User: How can a small helical protein grip a surface where tryptophan and leucine lie among charged side chains? That is the problem posed by this site on a RusA family crossover junction endodeoxyribonuclease from Eubacteriales.

Target: MRIVLNGVPPSLNRFAGRLNGWEYRGEKERWTSAVQWLAKRELARLGRPAAPDFAHVAITYFFPDRRRRDPDNYGGKFLLDGLTKAGAIRDDSFAHIALTVRGDTDRKRPRTEIVVTEGDKK

Starting minibinder: MKKLEDLKEEIKKRVIEKSGLSASKKNLDILSQVVEALKDENIKIKTEEDLDKIIDEFAKEFKEVNQ

Backbone model:
């Protein structure tokens, strides 16, 4: 299944020691709830399949500029929580997913693309 | 025939009202993000019944996500 959200979640380091914890919680709830909602709609469209035992989750961020961004600040925790709550994945553990995170640039349409496919661990 | 994006503000207003959720910044931001994400799905609205159905669906779904 595939879902696309406008924009890119904030870097985790934006909240370290300089930002109000309320802003962090607000962004977390916004991204997790939006992913949960969109994933639930996509699952319903696909006939409400059960979450696979193992899934490949591919996240691609399309940033609005080419500024340096480090992947470890864009691990996708808010997005994975939304997928779990929707039942698109069993959970975000190594036992149940392989995660790929990629960054790209699109100045005209910054966005986050999430692709979940049934995986074969081995 | 109308597109989801042509009715975006009406849909957001009516979904908040129908869901019973507060018109807080958080709820409006979530709803805006979902509506923006779905405008590329080429959802078309031909009648008022089509619109009413979408409002009912979104209101139900939004309540479920926020509970």
């Amino acid at each position: 299944m595939r879902i696309v959200l406008n924009g890119v979640p904030p870097s985790l380091n934006r909240f370290a020691g300089r930002l109000n914890g309320w802003e962090y919680r607000g962004e977390k709830e916004r991204w997790t709830s939006a992913v949960q909602w969109l994933a639930k709609r996509e699952l319903a469209r696909l006939g409400r399949p059960a979450a696979p035992d193992f899934a490949h989750v591919a996240i691609t961020y399309f940033f609005p500029d080419r500024r340096r961004r480090d992947p470890d600040n864009y691990g996708g925790k808010f997005l994975l929580d939304g997928l779990t709550k929707a039942g698109a994945i069993r959970d975000d553990s190594f036992a149940h997913i392989a995660l790929t995170v990629r960054g790209d640039t699109d100045r005209k349409r910054p966005r986050t693309e999430i692709v979940v496919t049934e995986g074969d661990k081995k | 025939m109308k597109k989801l994006e042509d009715l975006k503000e009406e849909i957001k207003k009516r979904v908040i009202e129908k869901s019973g959720l507060s018109a807080s910044k958080k709820n409006l931001d979530i709803l805006s993000q979902v509506v923006e994400a779905l405008k590329d799905e080429n959802i078309k609205i031909k009648t008022e019944e089509d619109l009413d159905k979408i409002i009912d669906e979104f209101a139900k779904e939004f309540k479920e996500v926020n509970q």

Expert: The binder's second and third helices meet a target helix. Binder I30, L31, V34, F58, E61, F62 and V65 surround target W37, while binder K26, E61 and E64 form salt bridges with target E29, R41 and K40, respectively. All structures and binding outcomes here are predicted, with none measured. Each variant is built on, and compared with, the best design so far.

User: What does E36R/F58N do to the binder?

Expert: It comes out far behind in the prediction. On helix 2, R36 gains hydrogen bonds to target V4 and N6 but brings positive charge near target R109. On helix 3, N58 keeps phenylalanine's contact with target W37 and loses R41. Repulsion or lost packing could be responsible.

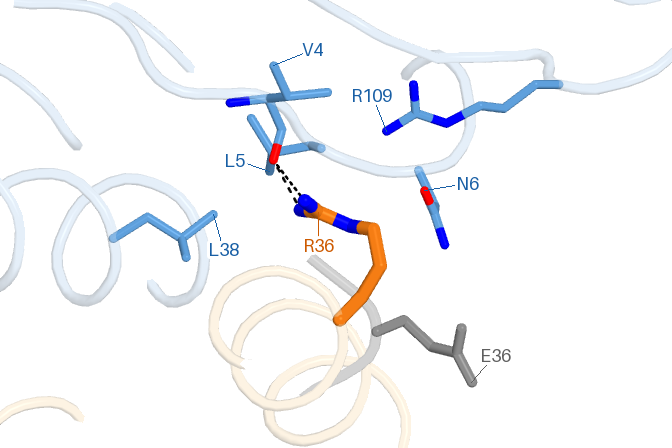
E36R near target N6 and R109, with the old side chain gray, the new one orange and target residues blue. Only one of the repeated predictions is pictured each time, with dashes for its possible hydrogen bonds; some don't hold up in repeat predictions, and the text doesn't count them.

User: And E36D/V65L?

Expert: This pair is predicted to strengthen binding and becomes the best design so far. D36, like the glutamate, only grazes target N6. On helix 3, L65 keeps target Q36 and W37 but leaves S33, and binder E64 loses its salt bridge. The larger leucine may cover the tryptophan better, though the contacts show no clear gain.

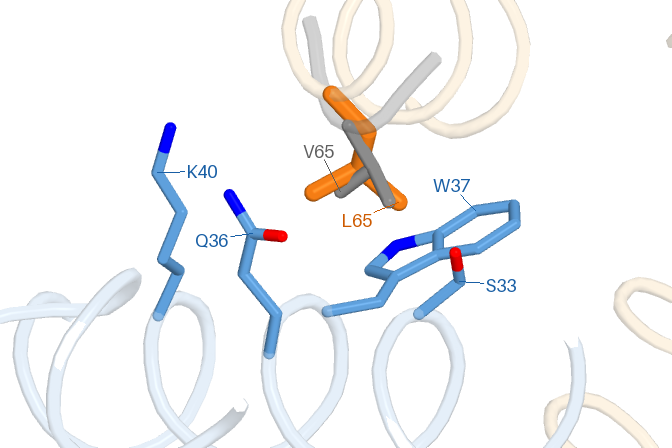
V65L beside target S33, Q36 and W37.

User: What about E41M/L65F?

Expert: Predicted binding is much weaker. M41, on helix 2, brushes target L38 and R41, where glutamate had no steady partner. F65 trades target W37 for S33, and binder L38 loses its packing, so the added bulk may disturb the fit.

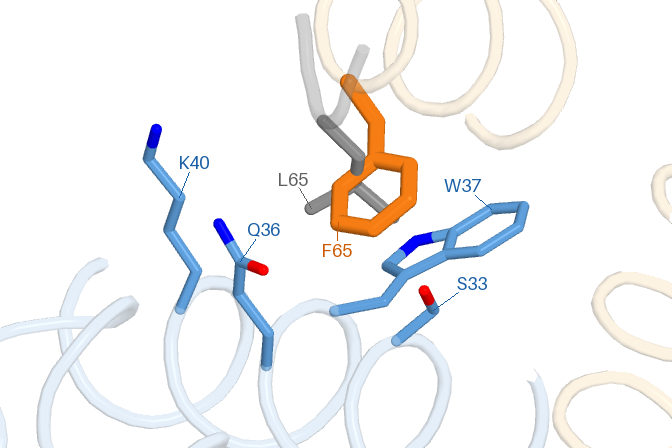
L65F beside target S33, Q36 and W37.

User: How does I30V/F58N fare?

Expert: It falls far behind in the prediction. On helix 2, V30 retains isoleucine's partners and adds target A34, while N58 gains a hydrogen bond to target R41. Both variants containing F58N do badly, suggesting that a small amide cannot replace the ring, although neither isolates it.

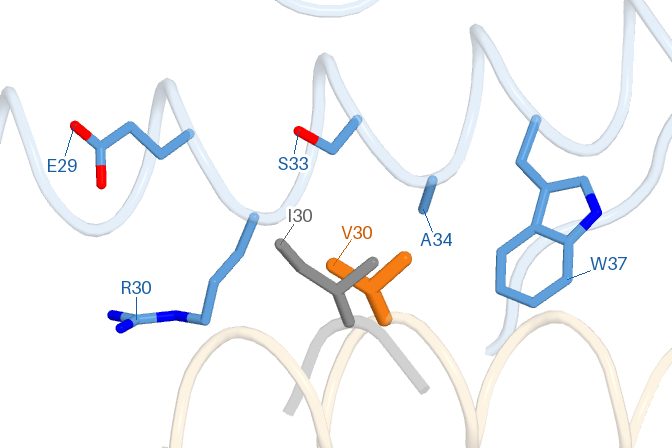
I30V among target R30, S33, A34 and W37.

User: What happens with E41K/F62Y?

Expert: The prediction is about level, so neither mutation is kept. K41 gains a salt bridge to target E42, while binder K26 and E57 lose theirs. Y62 rests against target W37 as phenylalanine did, so either ring may serve.

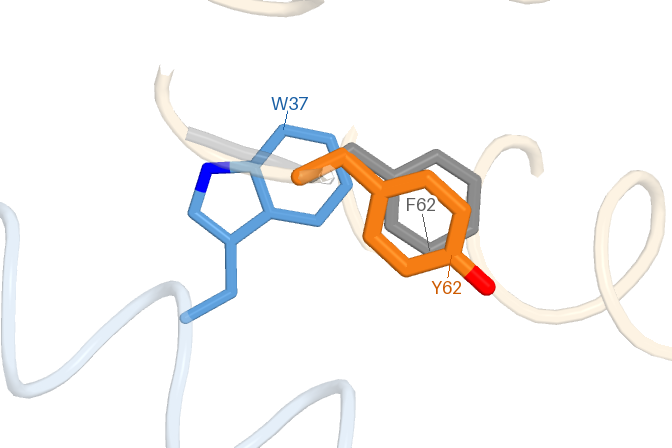
F62Y beside target W37.

User: And Q33Y/A37T/L38V/F62K?

Expert: This variant lands far behind, with no reliable predicted placement. Previously, binder Q33 met target L5, R30 and A34, binder A37 and L38 covered target L38, and binder F62 lay against target W37. More polar or smaller side chains may spoil that nonpolar patch.

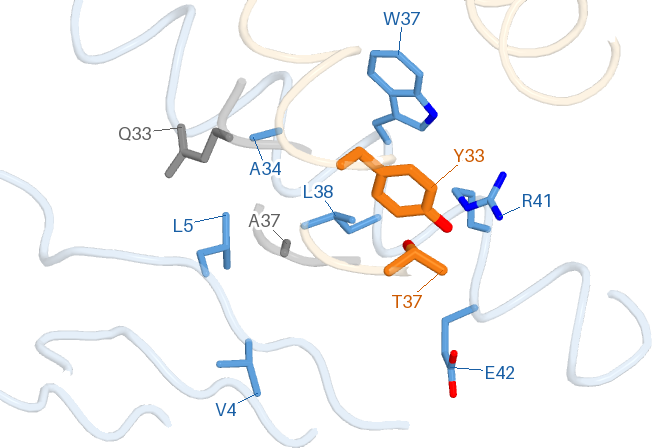
Q33Y and A37T laid onto the earlier design's pose, near target L5, A34 and L38.

User: What does E61N/F62Y do?

Expert: It is predicted to weaken binding greatly. Both positions still touch target W37, but N61 loses glutamate's hydrogen bond to that ring and its salt bridge to target R41. Since F62Y also appears in a level variant, E61N is the likelier cause.

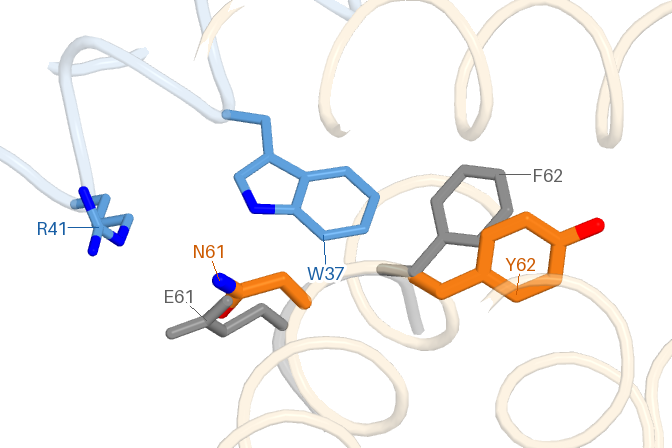
E61N and F62Y beside target W37 and R41.

User: How about K12A/D36Q?

Expert: The prediction puts it far behind. Position 12, on helix 1, has no steady target contact either way. Q36 packs against target N6, which aspartate only grazed, and binder K26 loses its salt bridge. These contacts do not explain so large a drop.

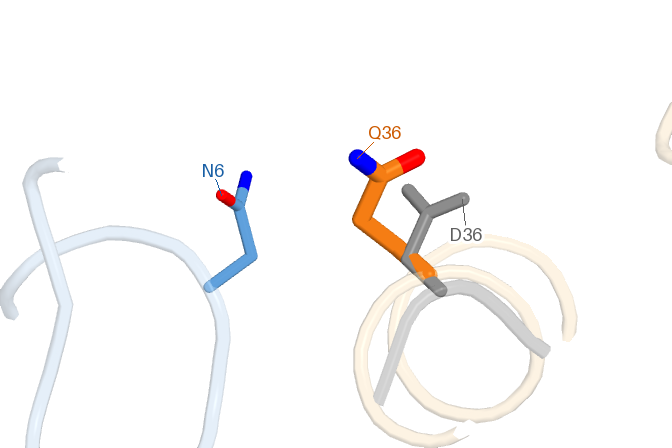
D36Q beside target N6.

User: And I30L/Q33Y/A37G/F58Y?

Expert: Modelled binding weakens sharply. L30 trades target R30 for A34, Y33 hydrogen-bonds to target N6 and W31, and Y58 adds target R41. However, binder positions 37 and 38 both lose their packing against target L38. That loss, or glycine loosening helix 2, may outweigh the gains.

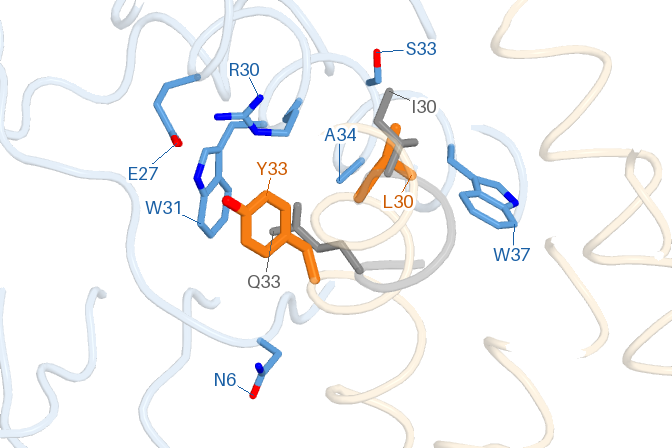
Q33Y and I30L near target N6, R30, W31 and W37.

User: What comes of I30A/F58Y?

Expert: It trails far behind in the prediction. A30 touches target S33 and A34 but no longer reaches R30 or W37. Y58 shifts from target W37 to R41, forming a hydrogen bond. Alanine may be too small to fill isoleucine's space.

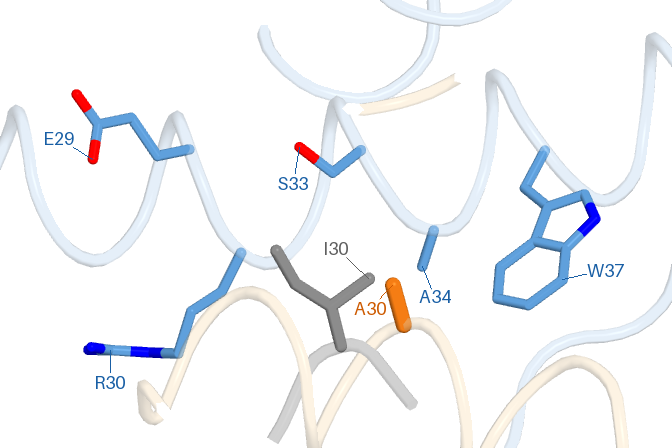
I30A among target R30, S33, A34 and W37.

User: What about F62M/E64N?

Expert: This pair is predicted to weaken binding. M62 still meets target W37, and position 64 still only skims target K40. Binder E61 loses its hydrogen bond to target W37, so flexible methionine may support that arrangement less well than a flat ring.

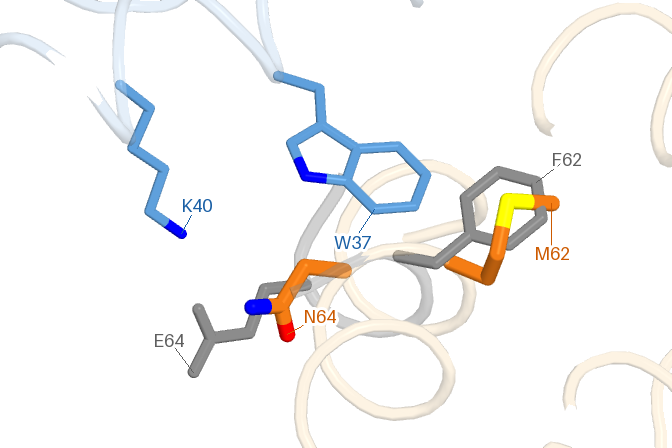
F62M and E64N near target W37 and K40.

User: How does I30G/V34A fare?

Expert: It comes out far behind, and the prediction cannot place it with confidence. The original side chains together covered target R30, S33, A34, W37 and L38. Trimming both probably hollows out the centre of the interface.

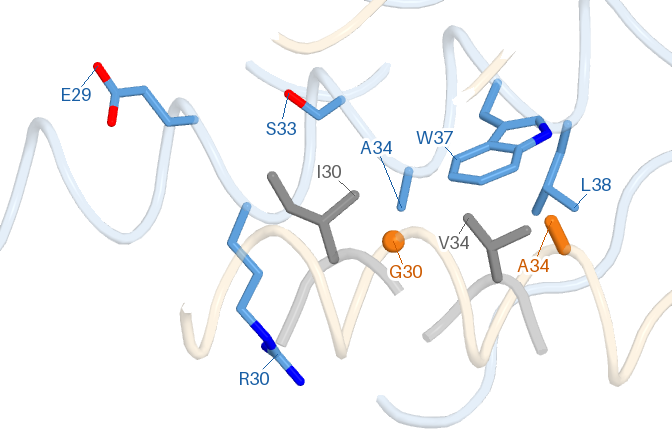
I30G and V34A facing target R30, A34, W37 and L38.

User: And E57K/E61K?

Expert: Binding is predicted to be far weaker, with no dependable bound structure. Both helix 3 glutamates formed salt bridges with target R41. Lysines would be expected to repel that arginine, and they cannot accept a hydrogen bond from target W37 as E61 could.

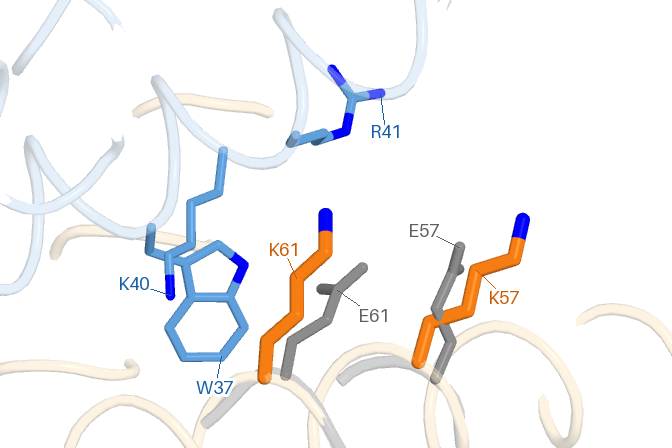
E61K and E57K near target W37, K40 and R41.

User: What does Q33V/E57T/E61D/E64L do?

Expert: It drops far behind in the prediction, and its placement is uncertain. T57 removes one charge that paired with target R41, and D61 shortens the reach of another. V33 cannot make glutamine's hydrogen bond to target R30, while L64 replaces an acid near target K40. Any of these could contribute.

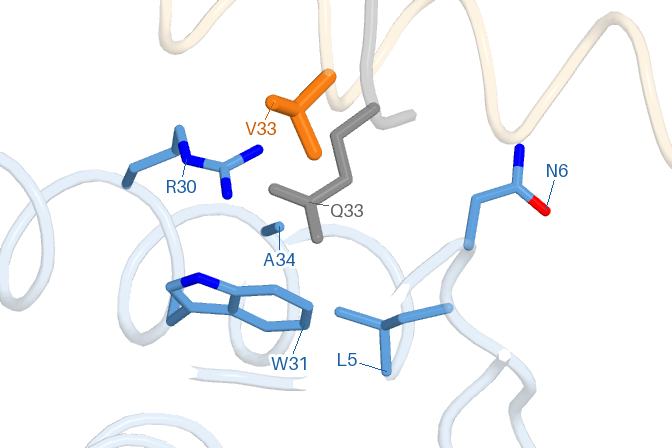
Q33V near target L5, R30 and A34.

User: What happens with Q33M/N42L/E48R/F58Y?

Expert: It comes out ahead in the prediction and becomes the best design so far. M33 gives up target L5 and the hydrogen bond to target R30, packing instead against R30, W31 and A34. Y58 moves from target W37 to R41, which also gains a salt bridge from binder E41. Binder positions 42 and 48 make no steady target contact before or after. Methionine's flexible, nonpolar chain plausibly suits target W31, but no single mutation can take the credit.

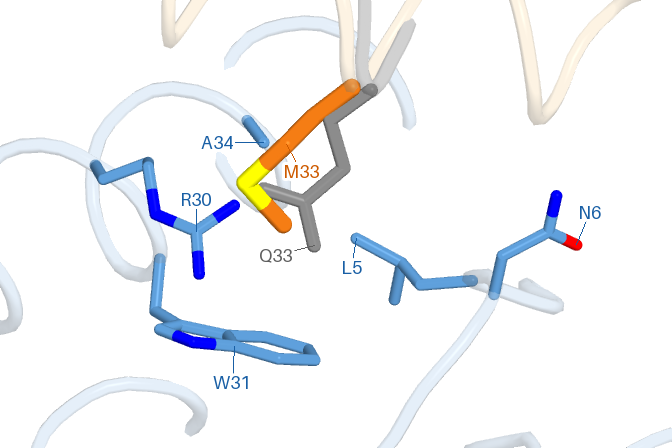
Q33M among target R30, W31 and A34.

User: And L31F/V34E/Y58H/F62A?

Expert: Predicted binding is much weaker, and no trustworthy pose emerges. V34E puts a charge where valine met target A34, W37 and L38. F62A removes a ring from target W37, L31F may crowd it, and Y58H shrinks the ring against target R41. Their effects cannot be separated.

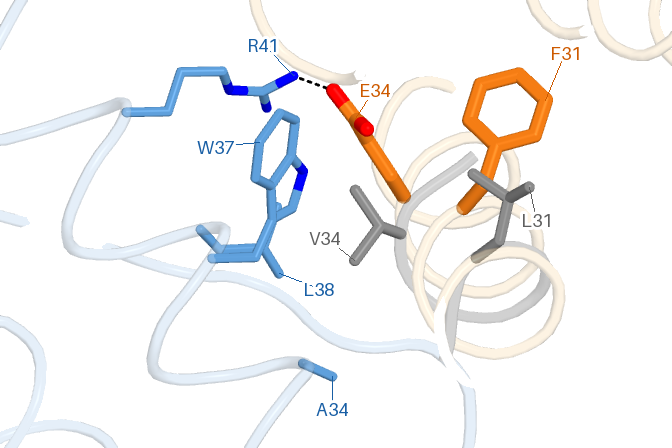
V34E and L31F near target A34, W37 and L38.

User: Which design is best overall?

Expert: The one carrying Q33M/E36D/N42L/E48R/F58Y/V65L, which comes out far ahead of the start and has a confidently predicted interface.

Final design: MKKLEDLKEEIKKRVIEKSGLSASKKNLDILSMVVDALKDELIKIKTREDLDKIIDEYAKEFKELNQ

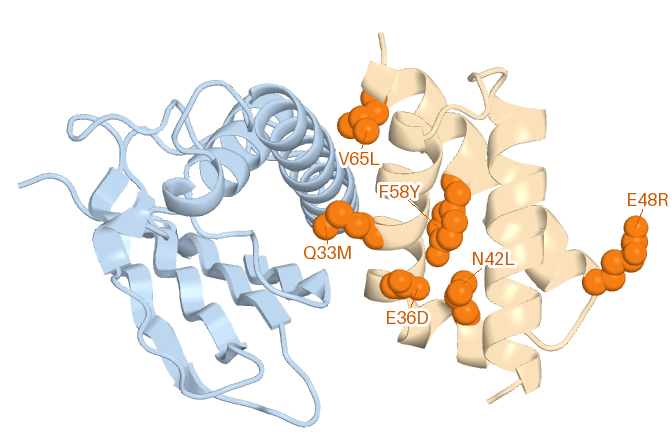
The final complex, with the target pale blue, the binder pale orange and side chains that differ from the start as orange spheres.

User: So what does this target want from a binder?

Expert: The predictions favor a nonpolar core around target W37 and L38, supplied by binder L31, V34, A37, L38, F62 and L65. Beside it, they favor isoleucine at binder position 30 against target S33, and a design with methionine at 33 reaching target W31. Binder positions 58 and 62 do best with phenylalanine or tyrosine, and 61 with glutamate, which engages both target W37 and R41.

Because the mutations come in groups, these preferences are inferences. They argue against shrinking binder positions 30 and 34, putting charge into the core, giving up the aromatic rings, or removing or reversing the charges at 57 and 61. Extra hydrogen bonds at the rim do not appear to make up for lost central packing.